A binder for this site on a Paenibacillaceae pseudouridine synthase faced a mixed chemical problem. Lysines and arginines lay among exposed backbone groups and small nonpolar patches, so each side chain had to suit its neighbours in charge, shape and hydrogen bonding. Every structure and outcome here came from computer prediction, and none was measured in an experiment.

The target: MSSKQNSKGKGTGKGKSTQRLDKVLSNMGWGSRADIKKMVKQGMIVVNNAAVKDPGMQVDPHRDILEVQGERVLYREYMYLMMNKPQGVISATEDKRDKTVIDLLSQDDRWLQPFPVGRLDKDTEGLLLITNDGQLAHELLSPKKHVPKTYEAYVQGNVDEEDVIRFREGVTLDDGYTTLPAELKILSREDEADGVKSHISLTIHEGKFHQVKRMFEAVGKKVVYLKRISMGSLRLDEALALGTYRELTSAELELLGRAQD

The starting design, an 82-residue minibinder: VIEEIERLEEELKELKRELRREQHRLAYAGHEKGLSNEDAEEKIDEIFEAMEKITADIDAVEEKLDEEYAELDALEEEEEEE

Here is the predicted structure of the unmutated complex.
């Protein structure tokens, strides 16, 4: 009984076997069910190379080939996007003033109404997961799960071994909160005209408001560049250009406990 | 049948709007300055409970729409036979 454990309680492990054609096409953004019915009457819809006469026809969207006016319909119930978030956009679904990470998505990708999993500040770069999978988002955002997040930063000031010790013990922020133990690594230091600049890697197990910046401020240093490189088992793809995104690979989905298809 | 379809379609739109509203709340949940881990967890849990309920309600409306469209198709077939 190992694999099944009755994960969904439905026919296939993917949840659905067949659905009405008009429901599938409507949910993929081709119109209302009334629009789809009209398109069927006009001969615009083809299933497995055959023109459809019944908008209520049962289809398996994972097996059947669906076309609207010759365009293949790509069925997706869930979407999982890795973004290399650029500076200048906020991690929100919408905003009247600021460009959001959702505004960077294609129209087709926005149709499934994905949302960012967590936040990166407007001036922070790097790994952001965008999905419509609420259960996964819940697991990754739960404070009690202590999901690790690793950042790289350039910090104005001489970050030293005393700071490493302080971060491991917990840092008291400006609001009186003492952070969980964090792992600070010093990657390099450079002497610059206006002082030492330190290049660091920091892993934290929580996500308080502006936490990385506030931790360094508490030890007398200032973050001048910040990039998230991992969250849980998900790592930012080094080949993913700043401001672009891609779907997660099957290997990445497996690390997150999500079966493809 | 047509009136019920219109009602259900409007309900579906509103439910999807409610879901988007909860997703928007989620972007800010747990990041408030001074919020304890316990309070953040509770707020996040409340948002996801609401999202689960709204999703179940959407599924129920979609099921009713399946039924109504099947009935509409049957009625239109009868009219064509006359």
């Amino acid at each position: 009984m190992s694999s099944k454990q009755n994960s969904k309680g439905k026919g296939t492990g993917k949840g659905k076997s067949t659905q009405r054609l008009d429901k599938v096409l409507s949910n993929m953004g081709w119109g209302s069910r009334a629009d789809i019915k009209k398109m069927v009457k006009q001969g615009m819809i083809v299933v497995n190379n055959a023109a459809v006469k019944d908008p209520g026809m049962q289809v398996d969207p994972h097996r059947d080939i669906l076309e609207v006016q010759g365009e293949r319909v790509l069925y997706r119930e869930y979407m999982y996007l890795m973004m290399n978030k650029p500076q200048g956009v906020i991690s929100a679904t919408e905003d009247k003033r600021d460009k959001t990470v959702i505004d960077l998505l294609s129209q087709d990708d926005r149709w499934l109404q994905p949302f960012p999993v967590g936040r990166l500040d407007k001036d922070t770069e790097g790994l952001l997961l965008i999905t419509n999978d609420g259960q996964l988002a819940h697991e990754l955002l739960s404070p009690k799960k202590h999901v690790p997040k690793t950042y790289e930063a350039y910090v104005q000031g001489n970050v030293d071994e005393e700071d490493v010790i302080r971060f491991r013990e917990g840092v008291t922020l400006d609001d009186g909160y003492t952070t969980l133990p964090a792992e600070l690594k010093i990657l390099s230091r450079e002497d610059e005209a206006d002082g030492v600049k330190s290049h660091i890697s920091l892993t934290i197990h929580e996500g308080k408001f502006h936490q990385v910046k506030r931790m360094f401020e508490a030890v007398g240093k200032k973050v001048v560049y910040l990039k998230r490189i991992s969250m849980g088992s998900l790592r930012l793809d080094e080949a993913l250009a700043l401001g672009t995104y891609r779907e997660l690979t099957s290997a990445e989905l497996e690390l997150l406990g999500r079966a493809q298809d | 049948v047509i009136e019920e379809i219109e009602r259900l379609e409007e309900e579906l739109k509103e439910l999807k709007r409610e879901l988007r509203r909860e997703q928007h709340r989620l972007a800010y949940a747990g990041h408030e300055k001074g919020l304890s881990n316990e309070d953040a967890e509770e707020k996040i849990d409340e948002i996801f409970e609401a999202m689960e309920k709204i999703t179940a309600d959407i599924d129920a409306v979609e099921e009713k729409l399946d039924e109504e469209y099947a009935e509409l198709d049957a009625l239109e077939e009868e009219e064509e036979e006359e």

The binder had two helices joined by a loop. Its first helix lay against the target's Thr93 and Phe115, while its second ran past the target's Pro143 and His138 toward a basic patch around Arg33. Each step mutated the working design, meaning the best so far, and was compared with it.

## Step 1: Asp45

Changing Asp45 to Glu, in the second helix, left predicted binding about the same. The longer acid kept the hydrogen bond to the target's His138 and added one to Ser142, but the binder's loop lost polar contacts, perhaps offsetting the gain. Asp45 stayed.

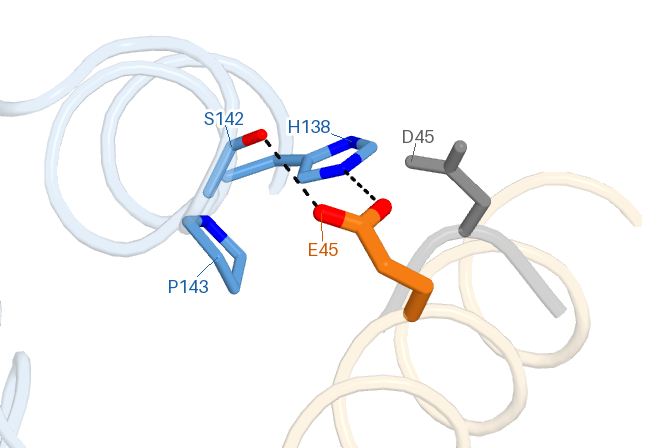
Asp45 to Glu near the target's His138, Ser142 and Pro143, with the old side chain gray, the new one orange and target residues blue. Only one of the repeated predictions is pictured each time, with dashes for its possible hydrogen bonds; some don't hold up in repeat predictions, and the text doesn't count them.

## Step 2: Gln23 and Leu65

With Gln23 to Arg and Leu65 to Tyr, the modelled interface deteriorated sharply. The arginine still lay against the target's Phe115 and bonded to its Gln113 backbone, while the tyrosine packed on its Arg33. The binder's Glu62, however, lost contacts in the basic patch. Neither mutation could be blamed alone, and both were dropped.

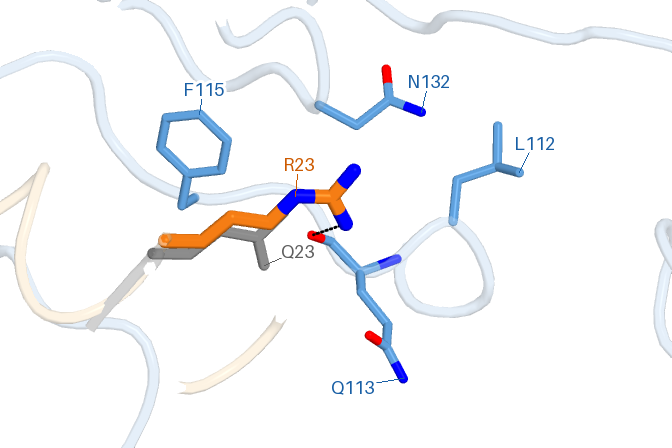
Gln23 to Arg beside the target's Gln113 and Phe115.

## Step 3: Glu41

Glu41 to Trp made no real difference to computed binding. Early in the second helix, the glutamate had hydrogen-bonded to the target's Ser142 and paired with its Lys144. Tryptophan instead covered the target's His138, Leu141, Ser142 and Pro143, apparently an even trade of polar bonds for packing. It was not kept.

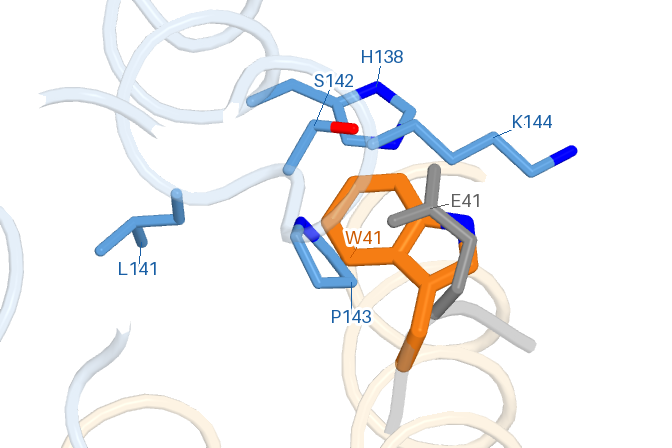
Glu41 to Trp by the target's His138 and Leu141 through Lys144.

## Step 4: Asp66 and Tyr69

Asp66 to Trp with Tyr69 to Glu weakened the modelled interaction, and was discarded. Tryptophan spread over the target's Asp22, Lys23, Ser26 and Arg33, and the new glutamate took over the salt bridge to Arg33. The binder shifted, and its distant His24 lost a hydrogen bond to the target's Thr93.

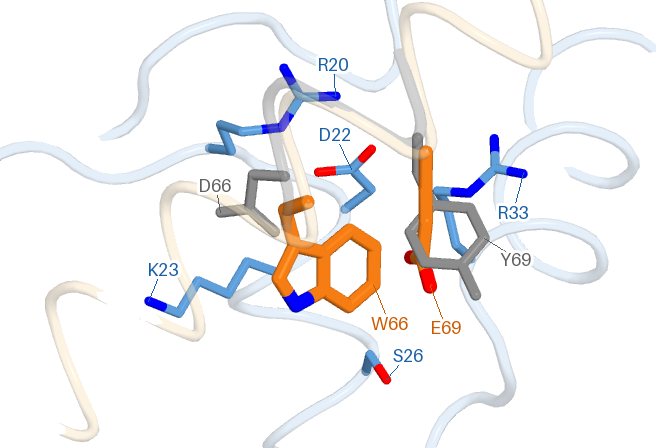
Asp66 to Trp and Tyr69 to Glu near the target's Asp22, Lys23 and Arg33, with the old binder laid onto the new pose.

## Step 5: Ala27

After Ala27 to Thr, the binder was predicted to bind better. In the first helix, alanine had touched the target's Ala92, whereas threonine packed against its Pro116. The larger, branched side chain probably fitted this target loop more closely, although the binder's own loop gave up some polar contacts. This became the working design.

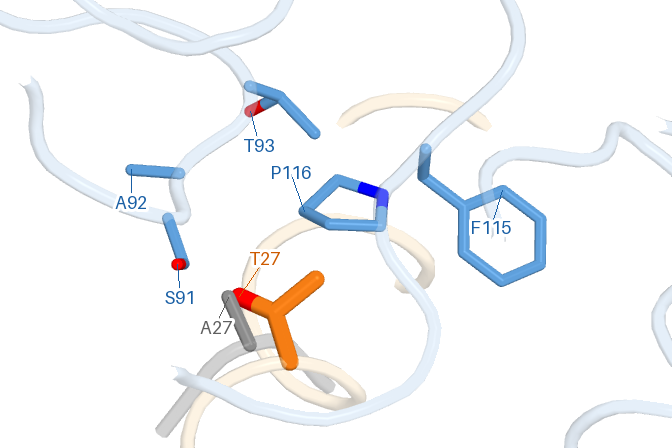
Ala27 to Thr beside the target's Ala92 and Pro116.

## Step 6: Glu52 and Asp66

Computed binding went down with Glu52 to Arg and Asp66 to Phe, so neither was retained. Position 52 made no lasting contact either way. Phenylalanine packed on the target's Arg20, Asp22 and Lys23, but the binder's positions 62 and 66 both lost salt bridges to the target's Arg33. An aromatic ring seemed a poor substitute for that charge pairing.

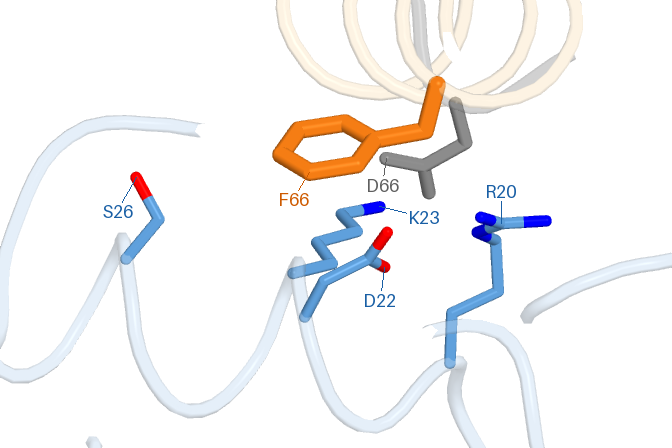
Asp66 to Phe near the target's Arg20, Asp22 and Lys23, with the old binder laid onto the new pose.

## Step 7: Ile44 and Phe48

Ile44 to Glu and Phe48 to Leu together worsened the modelled interface. Isoleucine had rested on the target's Leu141 and Pro143; glutamate paired with its Arg119 instead. Leucine kept the target's His138 but exchanged Gly134 and Gln135 for Ala137 and Leu141, and the binder moved. Putting a charge on a nonpolar patch may have been the cost. Both were set aside.

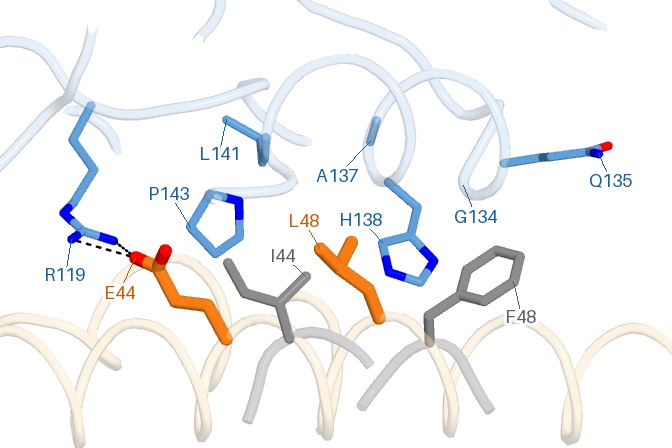
Ile44 to Glu and Phe48 to Leu near the target's Arg119, His138, Leu141 and Pro143.

## Step 8: Leu65

Leu65 to Met left the modelled interaction essentially unchanged. Both side chains merely grazed the target's Arg33, so little was at stake, and leucine remained.

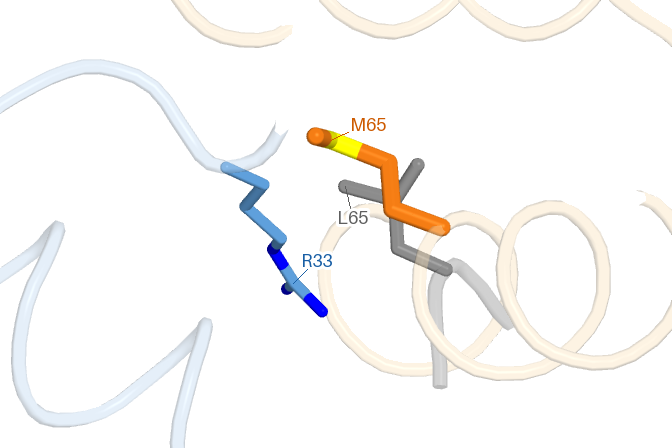
Leu65 to Met beside the target's Arg33.

## Step 9: Arg20 and Glu52

Predicted binding held steady with Arg20 to Met and Glu52 to Gln, and neither was adopted. Methionine still touched the target's Gln113 but lost arginine's hydrogen bonds to the backbone there and at Pro114. The binder's Lys16 and Gln23 formed bonds to the target's Gln113, possibly compensating. Position 52 stayed out of contact.

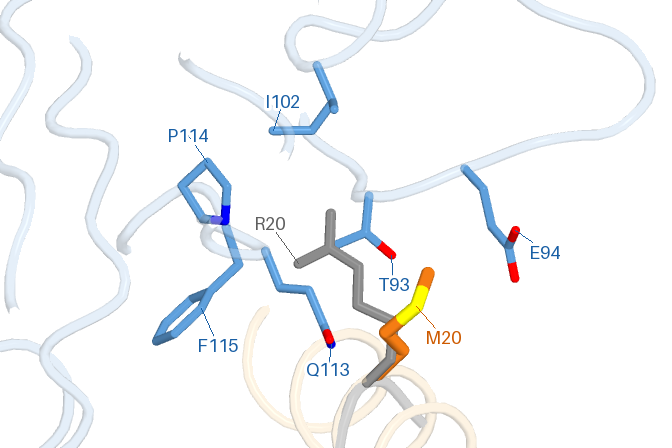
Arg20 to Met near the target's Thr93, Gln113 and Pro114.

## Step 10: Glu41 and Glu52

Glu41 to Arg with Glu52 to Phe gave about the same computed binding. Arginine touched only the target's Pro143, giving up glutamate's hydrogen bonds, while phenylalanine newly reached its Gly134, Gln135 and His138. A gain may have masked a loss. The working design stood.

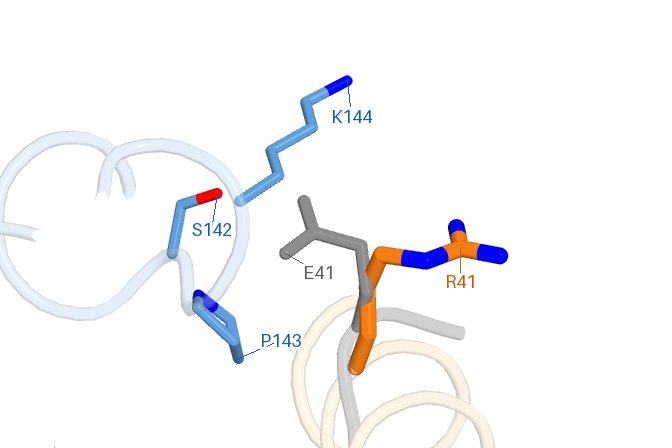
Glu41 to Arg by the target's Ser142, Pro143 and Lys144.

## Step 11: Glu9 and Tyr69

The design with Glu9 to Arg and Tyr69 to Glu was predicted to bind worse, and was abandoned. Position 9 lost its faint touch on the target's Arg33. Glu69 still packed on that arginine and paired with the target's Lys37, but the binder's Glu62 lost its bonds to Arg33. The extra acid seemed to reshuffle charge pairs without benefit.

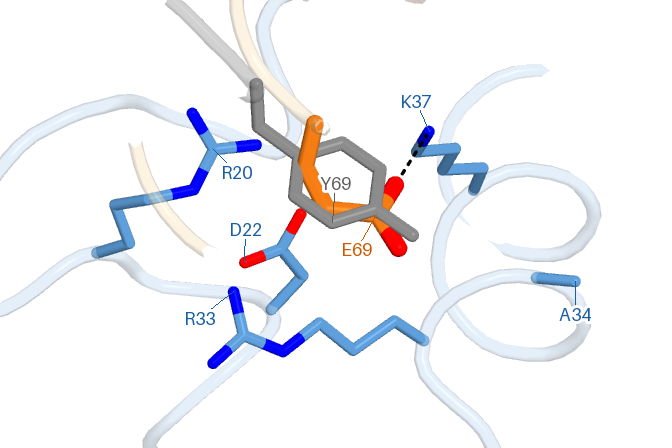
Tyr69 to Glu near the target's Arg33, Ala34 and Lys37.

## Step 12: Phe48 and Tyr69

The modelled interface was about as good after Phe48 to Asn and Tyr69 to His. Asparagine kept contact with the target's His138 and hydrogen-bonded to its Gln135, while histidine lay on its Arg33 as tyrosine had. Neither large ring looked essential, but the pair was not carried forward.

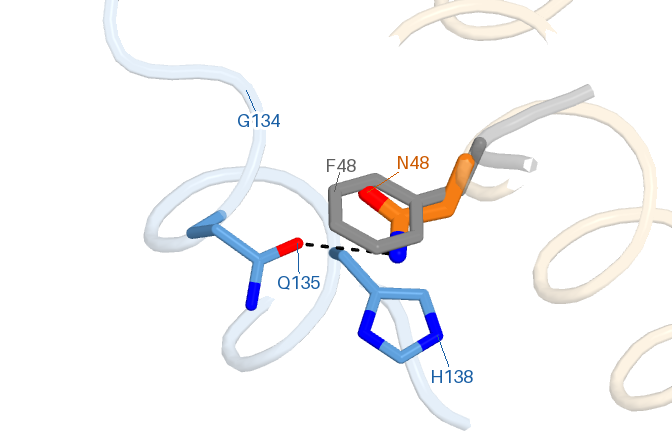
Phe48 to Asn beside the target's Gly134, Gln135 and His138.

## Step 13: Glu41

Glu41 to Trp, now alongside Thr27, lowered computed binding and was rejected. Glutamate's hydrogen bonds again disappeared, and this time the ring covered the target's Leu141, Ser142 and Pro143 without reaching His138. That smaller footprint might explain why a previously neutral mutation now carried a cost.

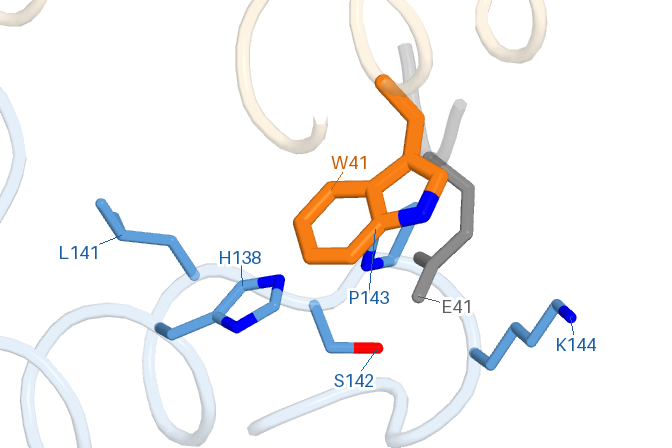
Glu41 to Trp by the target's His138 and Leu141 through Lys144.

## Step 14: Lys33

Lys33 to Pro, in the binder's loop, had no appreciable effect on predicted binding. Both residues packed on the target's Phe209, suggesting that this contact needed no charge. Lysine was left in place.

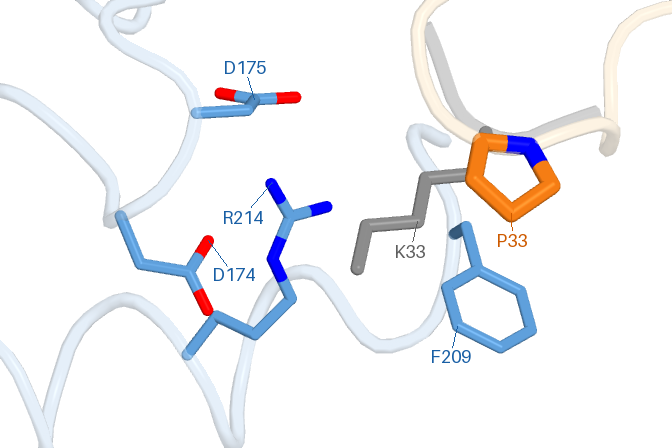
Lys33 to Pro near the target's Phe209.

## Step 15: Glu9

With Glu9 to Asn, computed binding stayed level. This first-helix position had only brushed the target's Arg33, and asparagine made no persistent contact. It was not taken up.

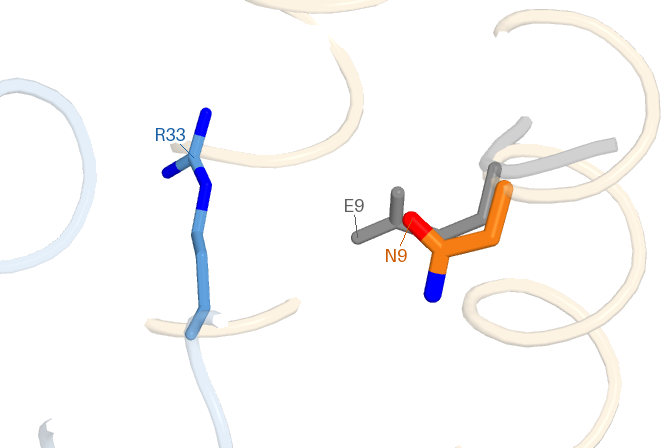
Glu9 to Asn near the target's Arg33.

## Step 16: Glu41

The modelled interaction got weaker with Glu41 to Asp. The shorter acid still touched the target's Pro143 and paired with its Lys208, but lost the hydrogen bonds to Ser142 and the Lys144 backbone. Charge alone apparently could not replace glutamate's reach, so Glu41 stayed.

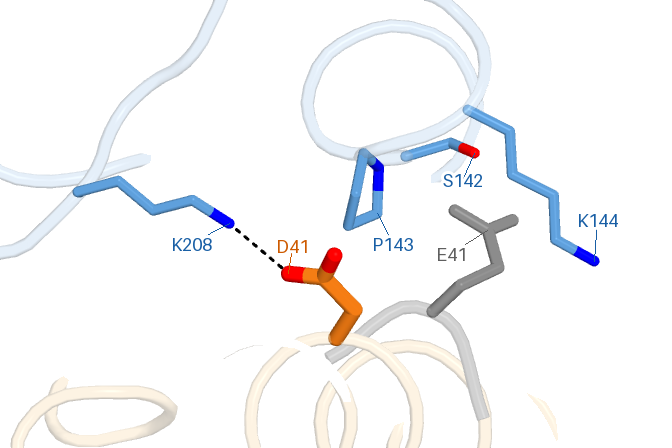
Glu41 to Asp among the target's Ser142, Pro143, Lys144 and Lys208.

## Step 17: His24 and His31

His24 to Asn and His31 to Ser improved the modelled interface, and both were kept. Asparagine preserved histidine's hydrogen bond to the target's Thr93, packed against it and also bonded to its backbone. Serine largely withdrew from the target's Arg119 and Phe209, while the binder's Thr27 gained a hydrogen bond to the target's Pro116 backbone. Smaller side chains may have let the first helix settle closer, though their separate effects were untested.

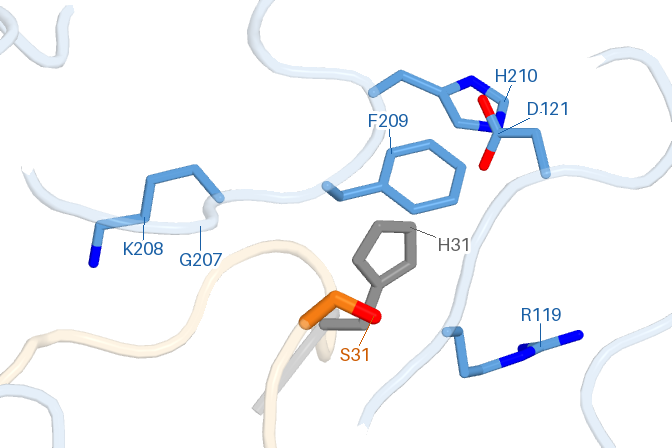
His31 to Ser near the target's Arg119, Gly207 and Phe209.

## What the predictions favored

The best design overall combined Asn24, Thr27 and Ser31, and was predicted to bind far better than the start, with a confidently modelled interface.

Its sequence: VIEEIERLEEELKELKRELRREQNRLTYAGSEKGLSNEDAEEKIDEIFEAMEKITADIDAVEEKLDEEYAELDALEEEEEEE

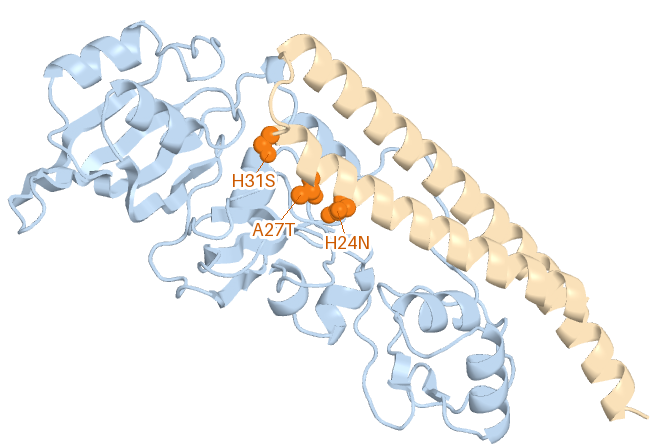
The final complex, with the target pale blue, the binder pale orange and side chains differing from the start as orange spheres.

On the binder's first helix, the predictions favored compact polar side chains: threonine at 27 against the target's Pro116 and, as a pair, asparagine at 24 bonding to its Thr93 with serine at 31. On the second, they favored a glutamate at 41 long enough to reach the target's Ser142 and Lys144, and nonpolar Ile44 over its Leu141 and Pro143. Binder position 48, against the target's His138, tolerated phenylalanine or asparagine.

At the target's basic patch, the models preferred acids at binder positions 62 and 66 and a ring at 69, all meeting the target's Arg33. They argued against aspartate or tryptophan at 41 and, from paired mutations only, against aromatics at 66, acids at 44 or 69, and above all arginine at 23 with tyrosine at 65. A new contact often brought no predicted gain when established ones were lost along with it.